Q: A phenylalanine on one helix sits in the middle of this site, a turn away from a glutamate. The target is a CdiI immunity protein domain-containing protein from Ancalomicrobiaceae, possibly just one domain of it: MKIPPYFQRASEGFYQGALEYGGHTVEDCVGFGVGSVPQSQCPTLLEWLDFLIASPPEVVAEAWSSLRCEYDWEDPEFIRDILRQMRELCAHRVATGGGGMPG

The binder is a nanobody, numbered sequentially along its chain, and it starts as: QVQLVESGGGLVQAGGSLRLSCAASGFPYHSKQMHWYRQAPGKEREWVAAISGSGRYKHYADSVKGRFTISRDNAKNTVYLQMNSLKPEDTAVYYCNVNETGGYYSEYDYWGQGTQVTVSS

Predicted structure:
């Protein structure tokens, strides 16, 4: 599946060992990845995330498996939950103009 | 009230083309992801294609990639499915679908009545 480059960048917050050895939560990894996306690309990434979240389970799984990510999860509903967390942070950055932290 | 009306179905020979239309009303159409599904007799409803609210993102089932194109005209509140190189296996009732919330929760899905596509060999 062809994926946008900034979706790949957002997924890179889940680096090798981040959850097991890095002491990071899923939320931390979402923050690292989405936070590294240029502010000018957040509206485009947001639309992509909304597209995937509204897609059938097989499309969600296909999109995630197309990433170069160490965490190759297979459960579409678990992946969709990760995408919702990415989406929430991305939407916050769009709404605040990249002015900083959620909340 | 949300309403979806499909049109453009019919009988066509294999290798032929059809363009389906789905006219939408009763919601802010231009912000909503739209889908095409199809259902052949005796089979489960099958996802065919999706298009994002702006039309920026599109995706297709493997069975139709390269033959079908989804598009939208937000000024007309209409989504289209251009179907080329039609095969007998494409014979089905085609439905358009929108989720009122823009999510993947079935309680907010709306469906049209469908349009029949029949592809003869």

How do the two meet?

A: That phenylalanine is the target's F51, surrounded by the binder's Q33, A50, S52, Y57 and H59. The glutamate, E47, takes hydrogen bonds and a salt bridge from CDR2, while CDR3 reaches the target's R80. All structures and outcomes here come from computation, with nothing measured experimentally.

Q: What does S54A+Y57H do in the binder's CDR2?

A: It is predicted to be severely damaging, leaving no reliable binding pose. S54 hydrogen-bonds to the target's E47, and Y57 lies against P4, E47, W48 and F51. Alanine lacks the hydroxyl and histidine offers a smaller, more polar ring, but their effects cannot be separated.

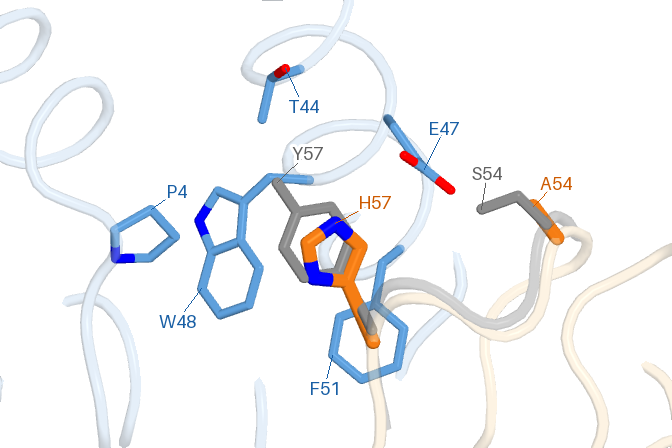
S54A+Y57H near target P4, T44, E47, W48 and F51, with old side chains gray, new ones orange and target residues blue. Dashes in these pictures mark polar contacts in a single prediction; the text follows the consensus of the predictions, so the two can differ.

Q: And Y104R, in CDR3?

A: This is expected to reduce affinity. The tyrosine rests on the target's R80, whereas arginine finds no lasting partner. Losing that packing may be the cost in this pose.

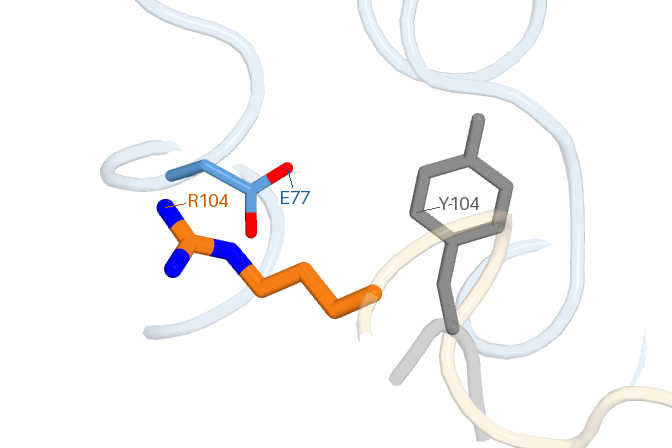
Y104R near target E77, with the old binder laid onto the new pose.

Q: How about S52H+G103A?

A: The pair is predicted to be tolerated, without a gain. In CDR2, H52 still packs against the target's E47 and F51 but lacks serine's hydrogen bond to E47, and Y57 loses touch with P4. In CDR3, G103 only grazes the target's A54, so there is little to lose. The starting design remains the reference.

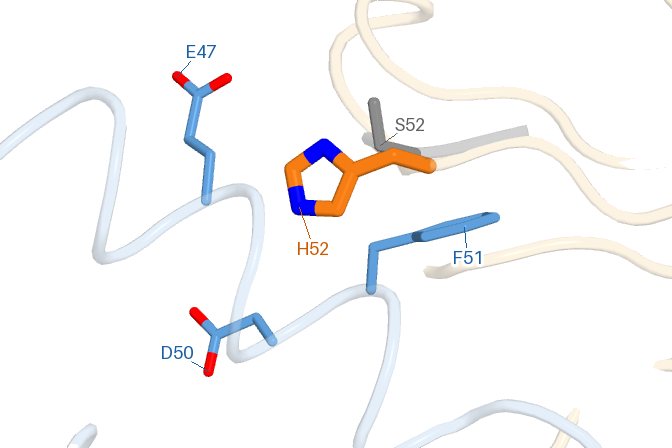
S52H beside target E47, D50 and F51.

Q: What happens with Q33T+Y57F?

A: It is expected to enhance affinity and becomes the reference. In CDR1, T33 keeps the packing on the target's F51 and A54 without glutamine's hydrogen bond to the F51 backbone. F57 trades a hydrogen bond to the T44 backbone for packing on T44, keeping its other neighbors. Binder R56, K65 and Y104 each lose a contact. A snugger nonpolar fit may outweigh these losses, though neither mutation can take sole credit.

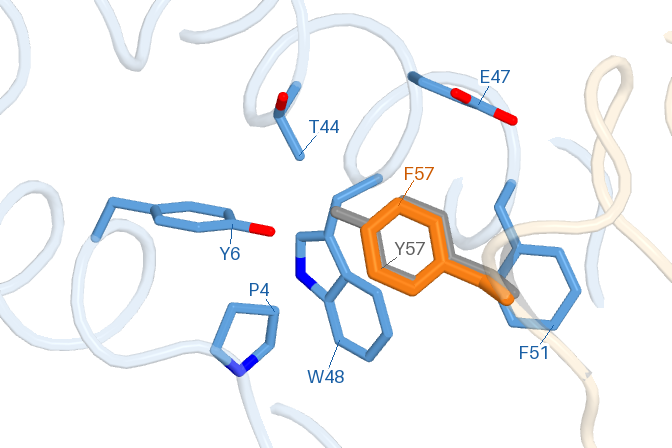
Y57F among target P4, Y6, T44, E47, W48 and F51.

Q: What about T101A+G102D in CDR3?

A: Predicted affinity hardly moves, so the reference stays. Position 101 merely brushes the target, at I53 and R84 before and D50 and I53 after. G102's backbone hydrogen bond to the target's R80 disappears, but the binder's N99 gains one to the A54 backbone, perhaps compensating.

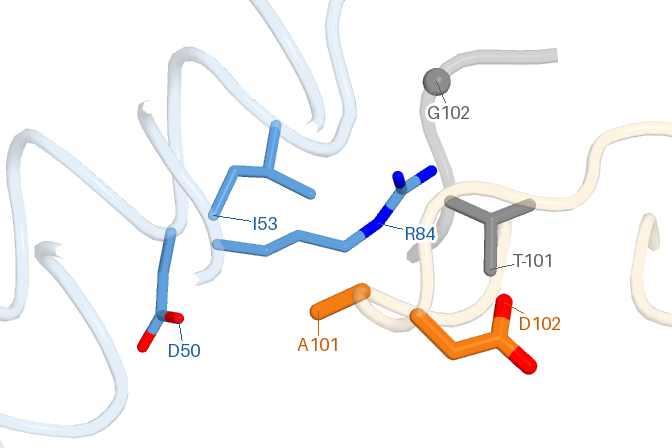
T101A+G102D near target D50, I53 and R84, with the old binder laid onto the new pose.

Q: How does T33W+H59M fare?

A: It is expected to hurt badly, and the model cannot place the binder with confidence. Tryptophan may be too large for T33's space against the target's F51 and A54. Methionine also removes the CDR2 histidine that packs on M1, F51 and V59 and hydrogen-bonds to E62. Either could be responsible.

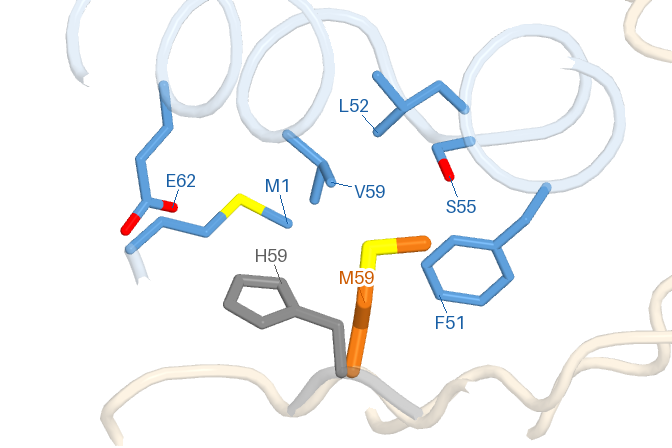
H59M near target M1, F51, L52, S55, V59 and E62, with the variant laid onto the earlier design's pose.

Q: And F57D+N99Y?

A: This design is predicted to be highly damaging, with no dependable pose. Aspartate puts a negative charge beside the target's E47 and removes the ring covering P4, W48 and F51, a plausible cause. CDR3's N99, which just skims the target's A54, becomes much bulkier too and may contribute.

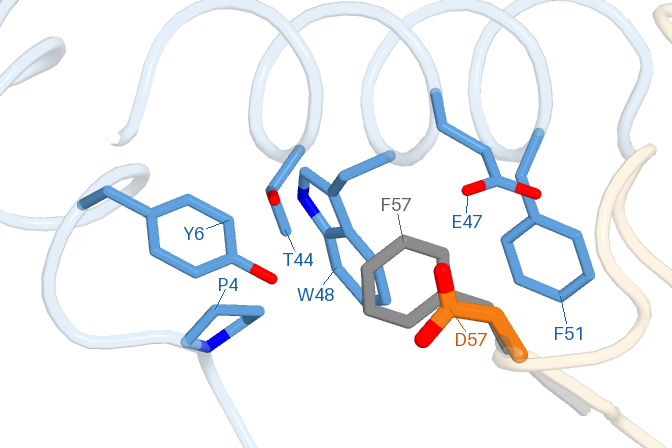
F57D among target P4, Y6, T44, E47, W48 and F51.

Q: What does G53N do in CDR2?

A: It is predicted to be advantageous and is carried into the reference. Glycine scarcely reaches the target's E47, while asparagine packs against it, and the binder's T101 gains a backbone hydrogen bond to R80. A small polar side chain seems to suit this charged edge.

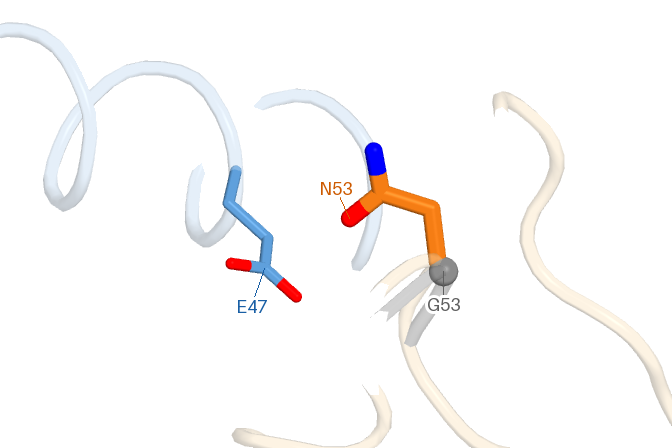
G53N beside target E47.

Q: What does Y104R do on this reference?

A: Here it is predicted to be tolerated, though it is not kept. Arginine again holds no steady contact, but the tyrosine it replaces now lies on the target's P57 and E77 instead of R80. The ring's value apparently depends on how the loop sits.

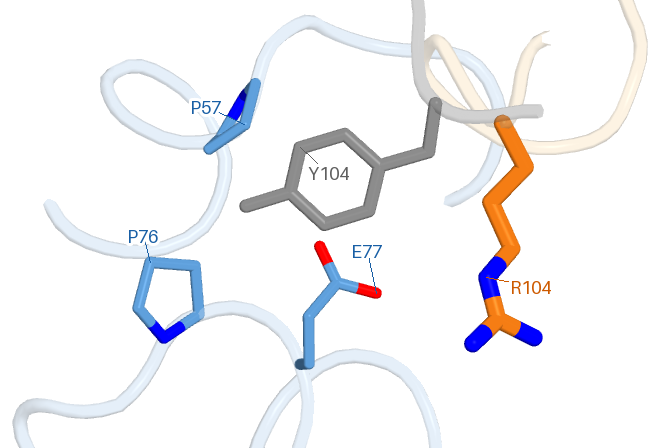
Y104R near target P57, P76 and E77.

Q: How about T33I+N99H?

A: A large drop in affinity is expected. I33 packs on the target's D50 and F51, where threonine covers F51 and A54. H99 still only skims A54, and the binder's T101 loses its bond to R80. The larger side chains may nudge the loops out of place, but neither can be singled out.

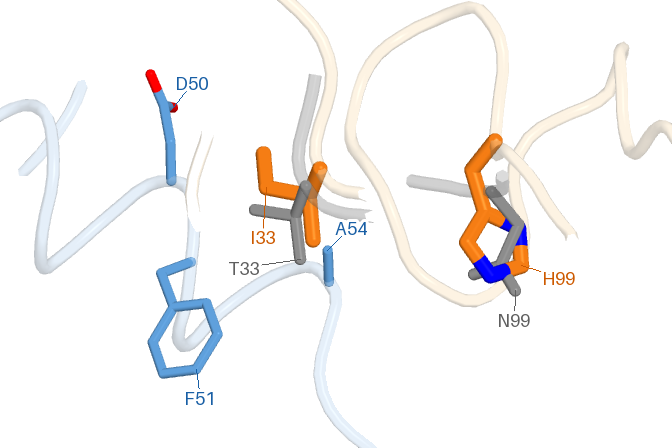
T33I+N99H near target D50, F51 and A54.

Q: And N53Y+N99M?

A: It is expected to hurt. Y53 reaches the target's D50 as well as E47, M99 remains at the fringe of A54, and T101's bond to R80 is again lost. The extra contact brings no net benefit, perhaps because a large ring suits two carboxylates poorly.

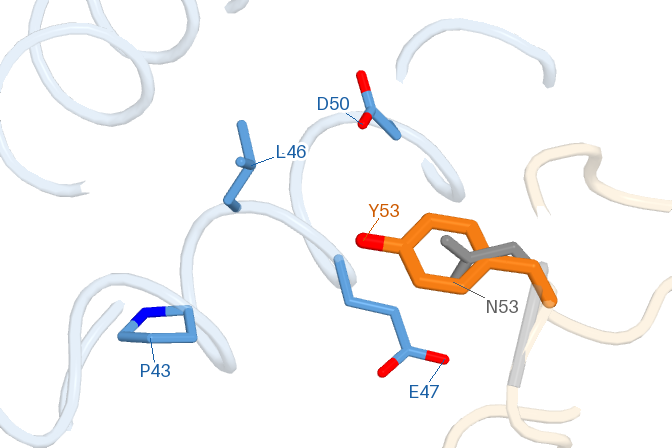
N53Y near target P43, L46, E47 and D50.

Q: What comes of S54E+Y104F?

A: The predicted effect is neutral, and the reference stands. E54 loses serine's side-chain hydrogen bond to the target's E47 but keeps the backbone one and packs against it. The binder's G55 and R56 add backbone bonds to E47, possibly offsetting the like charges, while N53 stops packing there. F104 gives up the contacts with P57 and E77.

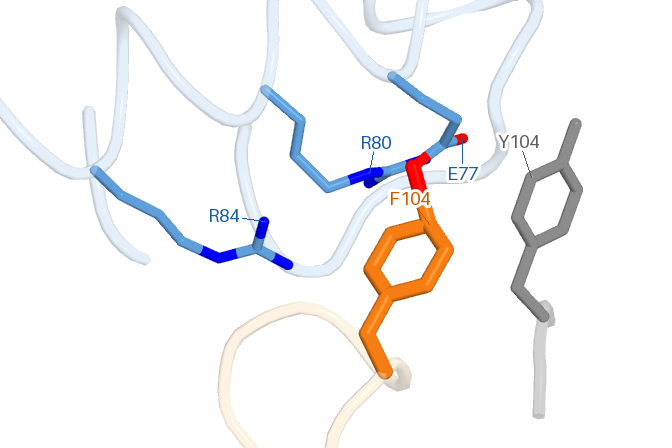
Y104F near target E77, R80 and R84, with the old binder laid onto the new pose.

Q: What about F57Y+Y104N?

A: It is predicted to be tolerated but no better. Y57 recovers its hydrogen bond to the target's T44 backbone and still covers P4, E47, W48 and F51, while N104 leaves P57 and E77. Either six-membered ring seems to serve at 57, which hints that Q33T matters in the earlier gain.

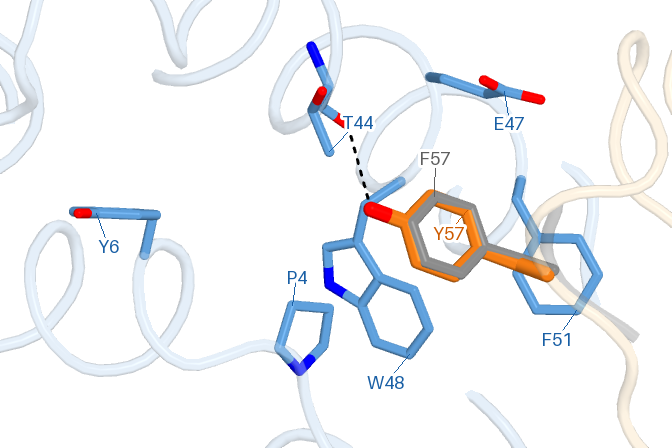
F57Y among target P4, Y6, T44, E47, W48 and F51.

Q: And G102L, in CDR3?

A: This mutation is expected to reduce affinity. In this reference G102 makes a backbone-to-backbone hydrogen bond with the target's A54. Leucine loses it, and T101 loses its bond to R80. Unlike in the aspartate design, no replacement bond appears, which may explain the difference.

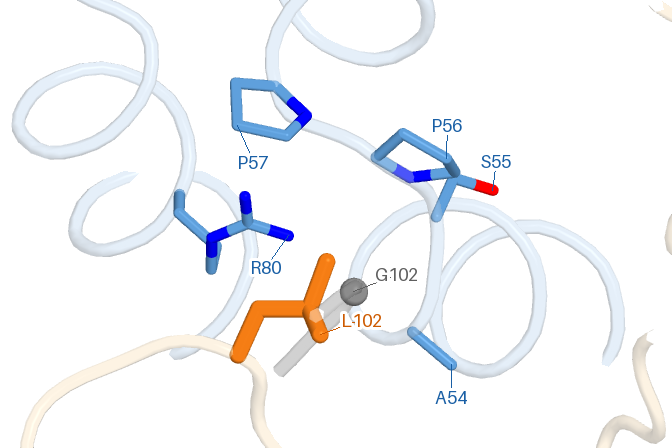
G102L near target A54, S55, P56, P57 and R80, with the old binder laid onto the new pose.

Q: How does N53I fare?

A: It is predicted to be damaging. Both side chains pack on the target's E47, so the contacts alone don't explain it. A branched hydrocarbon may be a poorer neighbor for a carboxylate than an amide is, or may strain the CDR2 turn.

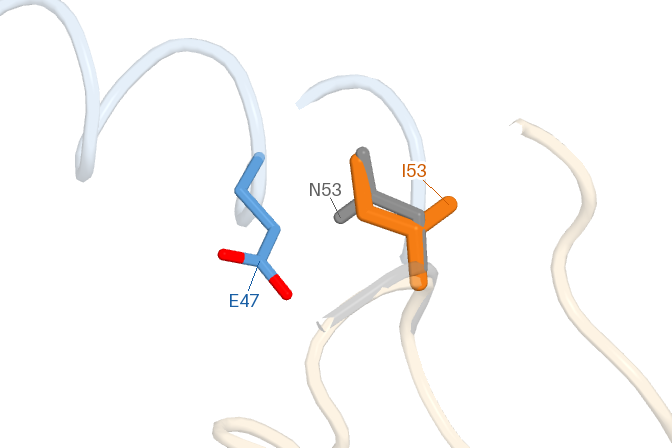
N53I beside target E47.

Q: What does S54G+Y105H do?

A: It is expected to help and becomes the reference. G54 keeps its backbone hydrogen bond to the target's E47 while losing the side-chain one, G55 and R56 add backbone bonds, and N53 no longer packs there. Glycine may let the turn cradle the carboxylate, although the same bonds come with S54E+Y104F for no gain. CDR3 position 105 has no stable contact either way, but an indirect contribution remains possible.

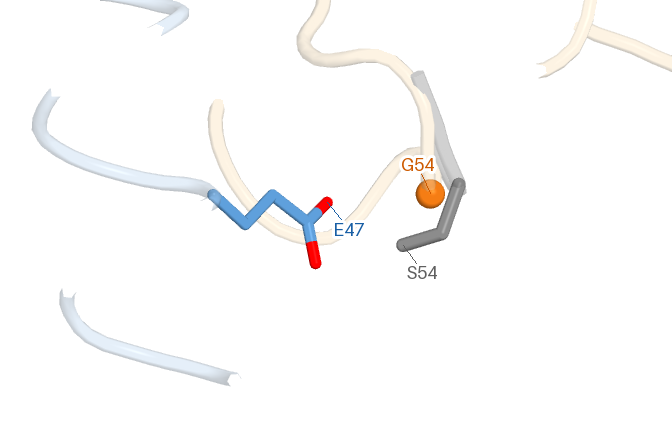
S54G beside target E47.

Q: And S52Q+R56I in CDR2?

A: It is expected to hurt greatly, with no trustworthy pose emerging. S52 hydrogen-bonds to the target's E47 and packs on F51, while R56 forms a salt bridge with E47 and rests on T44. Since histidine is tolerated at 52, losing the positive charge is the likelier cause, though both mutations may count.

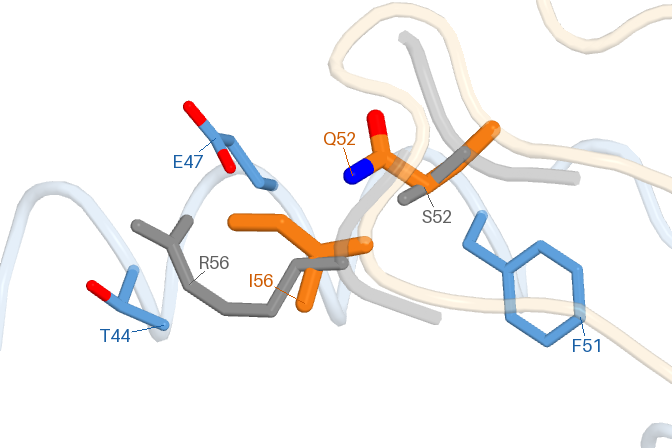
S52Q+R56I near target T44, E47 and F51.

Q: What about Y29F+N99V?

A: Affinity is expected to fall. CDR1 position 29 has no consistent target contact with either ring, and V99 grazes the target's A54 just as asparagine does. The contacts offer no explanation, so the cause may lie in the binder's own loop structure.

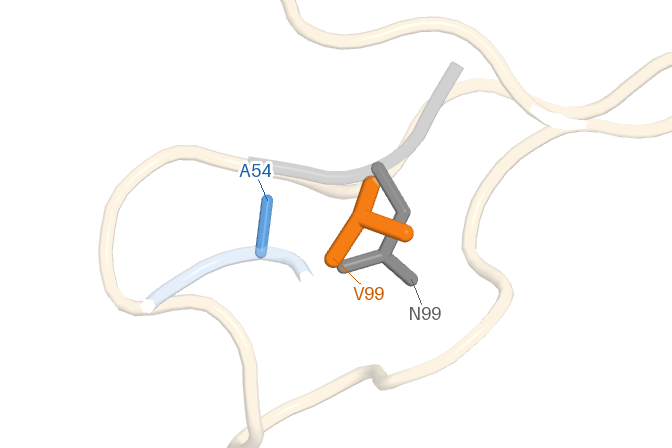
N99V near target A54.

Q: Which design is best overall?

A: The one carrying Q33T+G53N+S54G+Y57F+Y105H, which has a confidently modelled interface and is predicted to be far better than the start. Its sequence is: QVQLVESGGGLVQAGGSLRLSCAASGFPYHSKTMHWYRQAPGKEREWVAAISNGGRFKHYADSVKGRFTISRDNAKNTVYLQMNSLKPEDTAVYYCNVNETGGYHSEYDYWGQGTQVTVSS

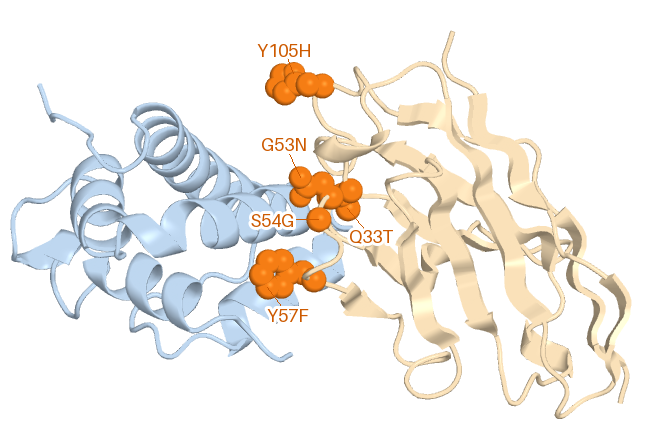
The whole final complex, with the target pale blue, the binder pale orange and side chains that differ from the start as orange spheres.

Q: So what does this target want from a binder?

A: The predictions favor close packing around the target's F51. The binder supplies phenylalanine or tyrosine at 57, which also covers P4 and W48, a compact threonine at 33, and A50 and H59 alongside. Binder H35 hydrogen-bonds to the target's A54 backbone and W47 covers P56 and V59, though neither is varied here.

For the target's E47, they favor a CDR2 turn rich in hydrogen-bond donors: serine at 52, asparagine at 53, backbone bonds from 54 through 56 with glycine at 54, and arginine at 56 for the salt bridge. In CDR3, position 104 is forgiving once the other gains are in place, but leucine at 102 is disfavored.

Designs fare poorly with histidine or aspartate at 57, larger hydrophobic residues at 33 or 53, methionine at 59, isoleucine at 56, or any tested replacement of N99. Apart from N53I, these all come with a second mutation, so they are cautions about combinations more than firm rules for single positions.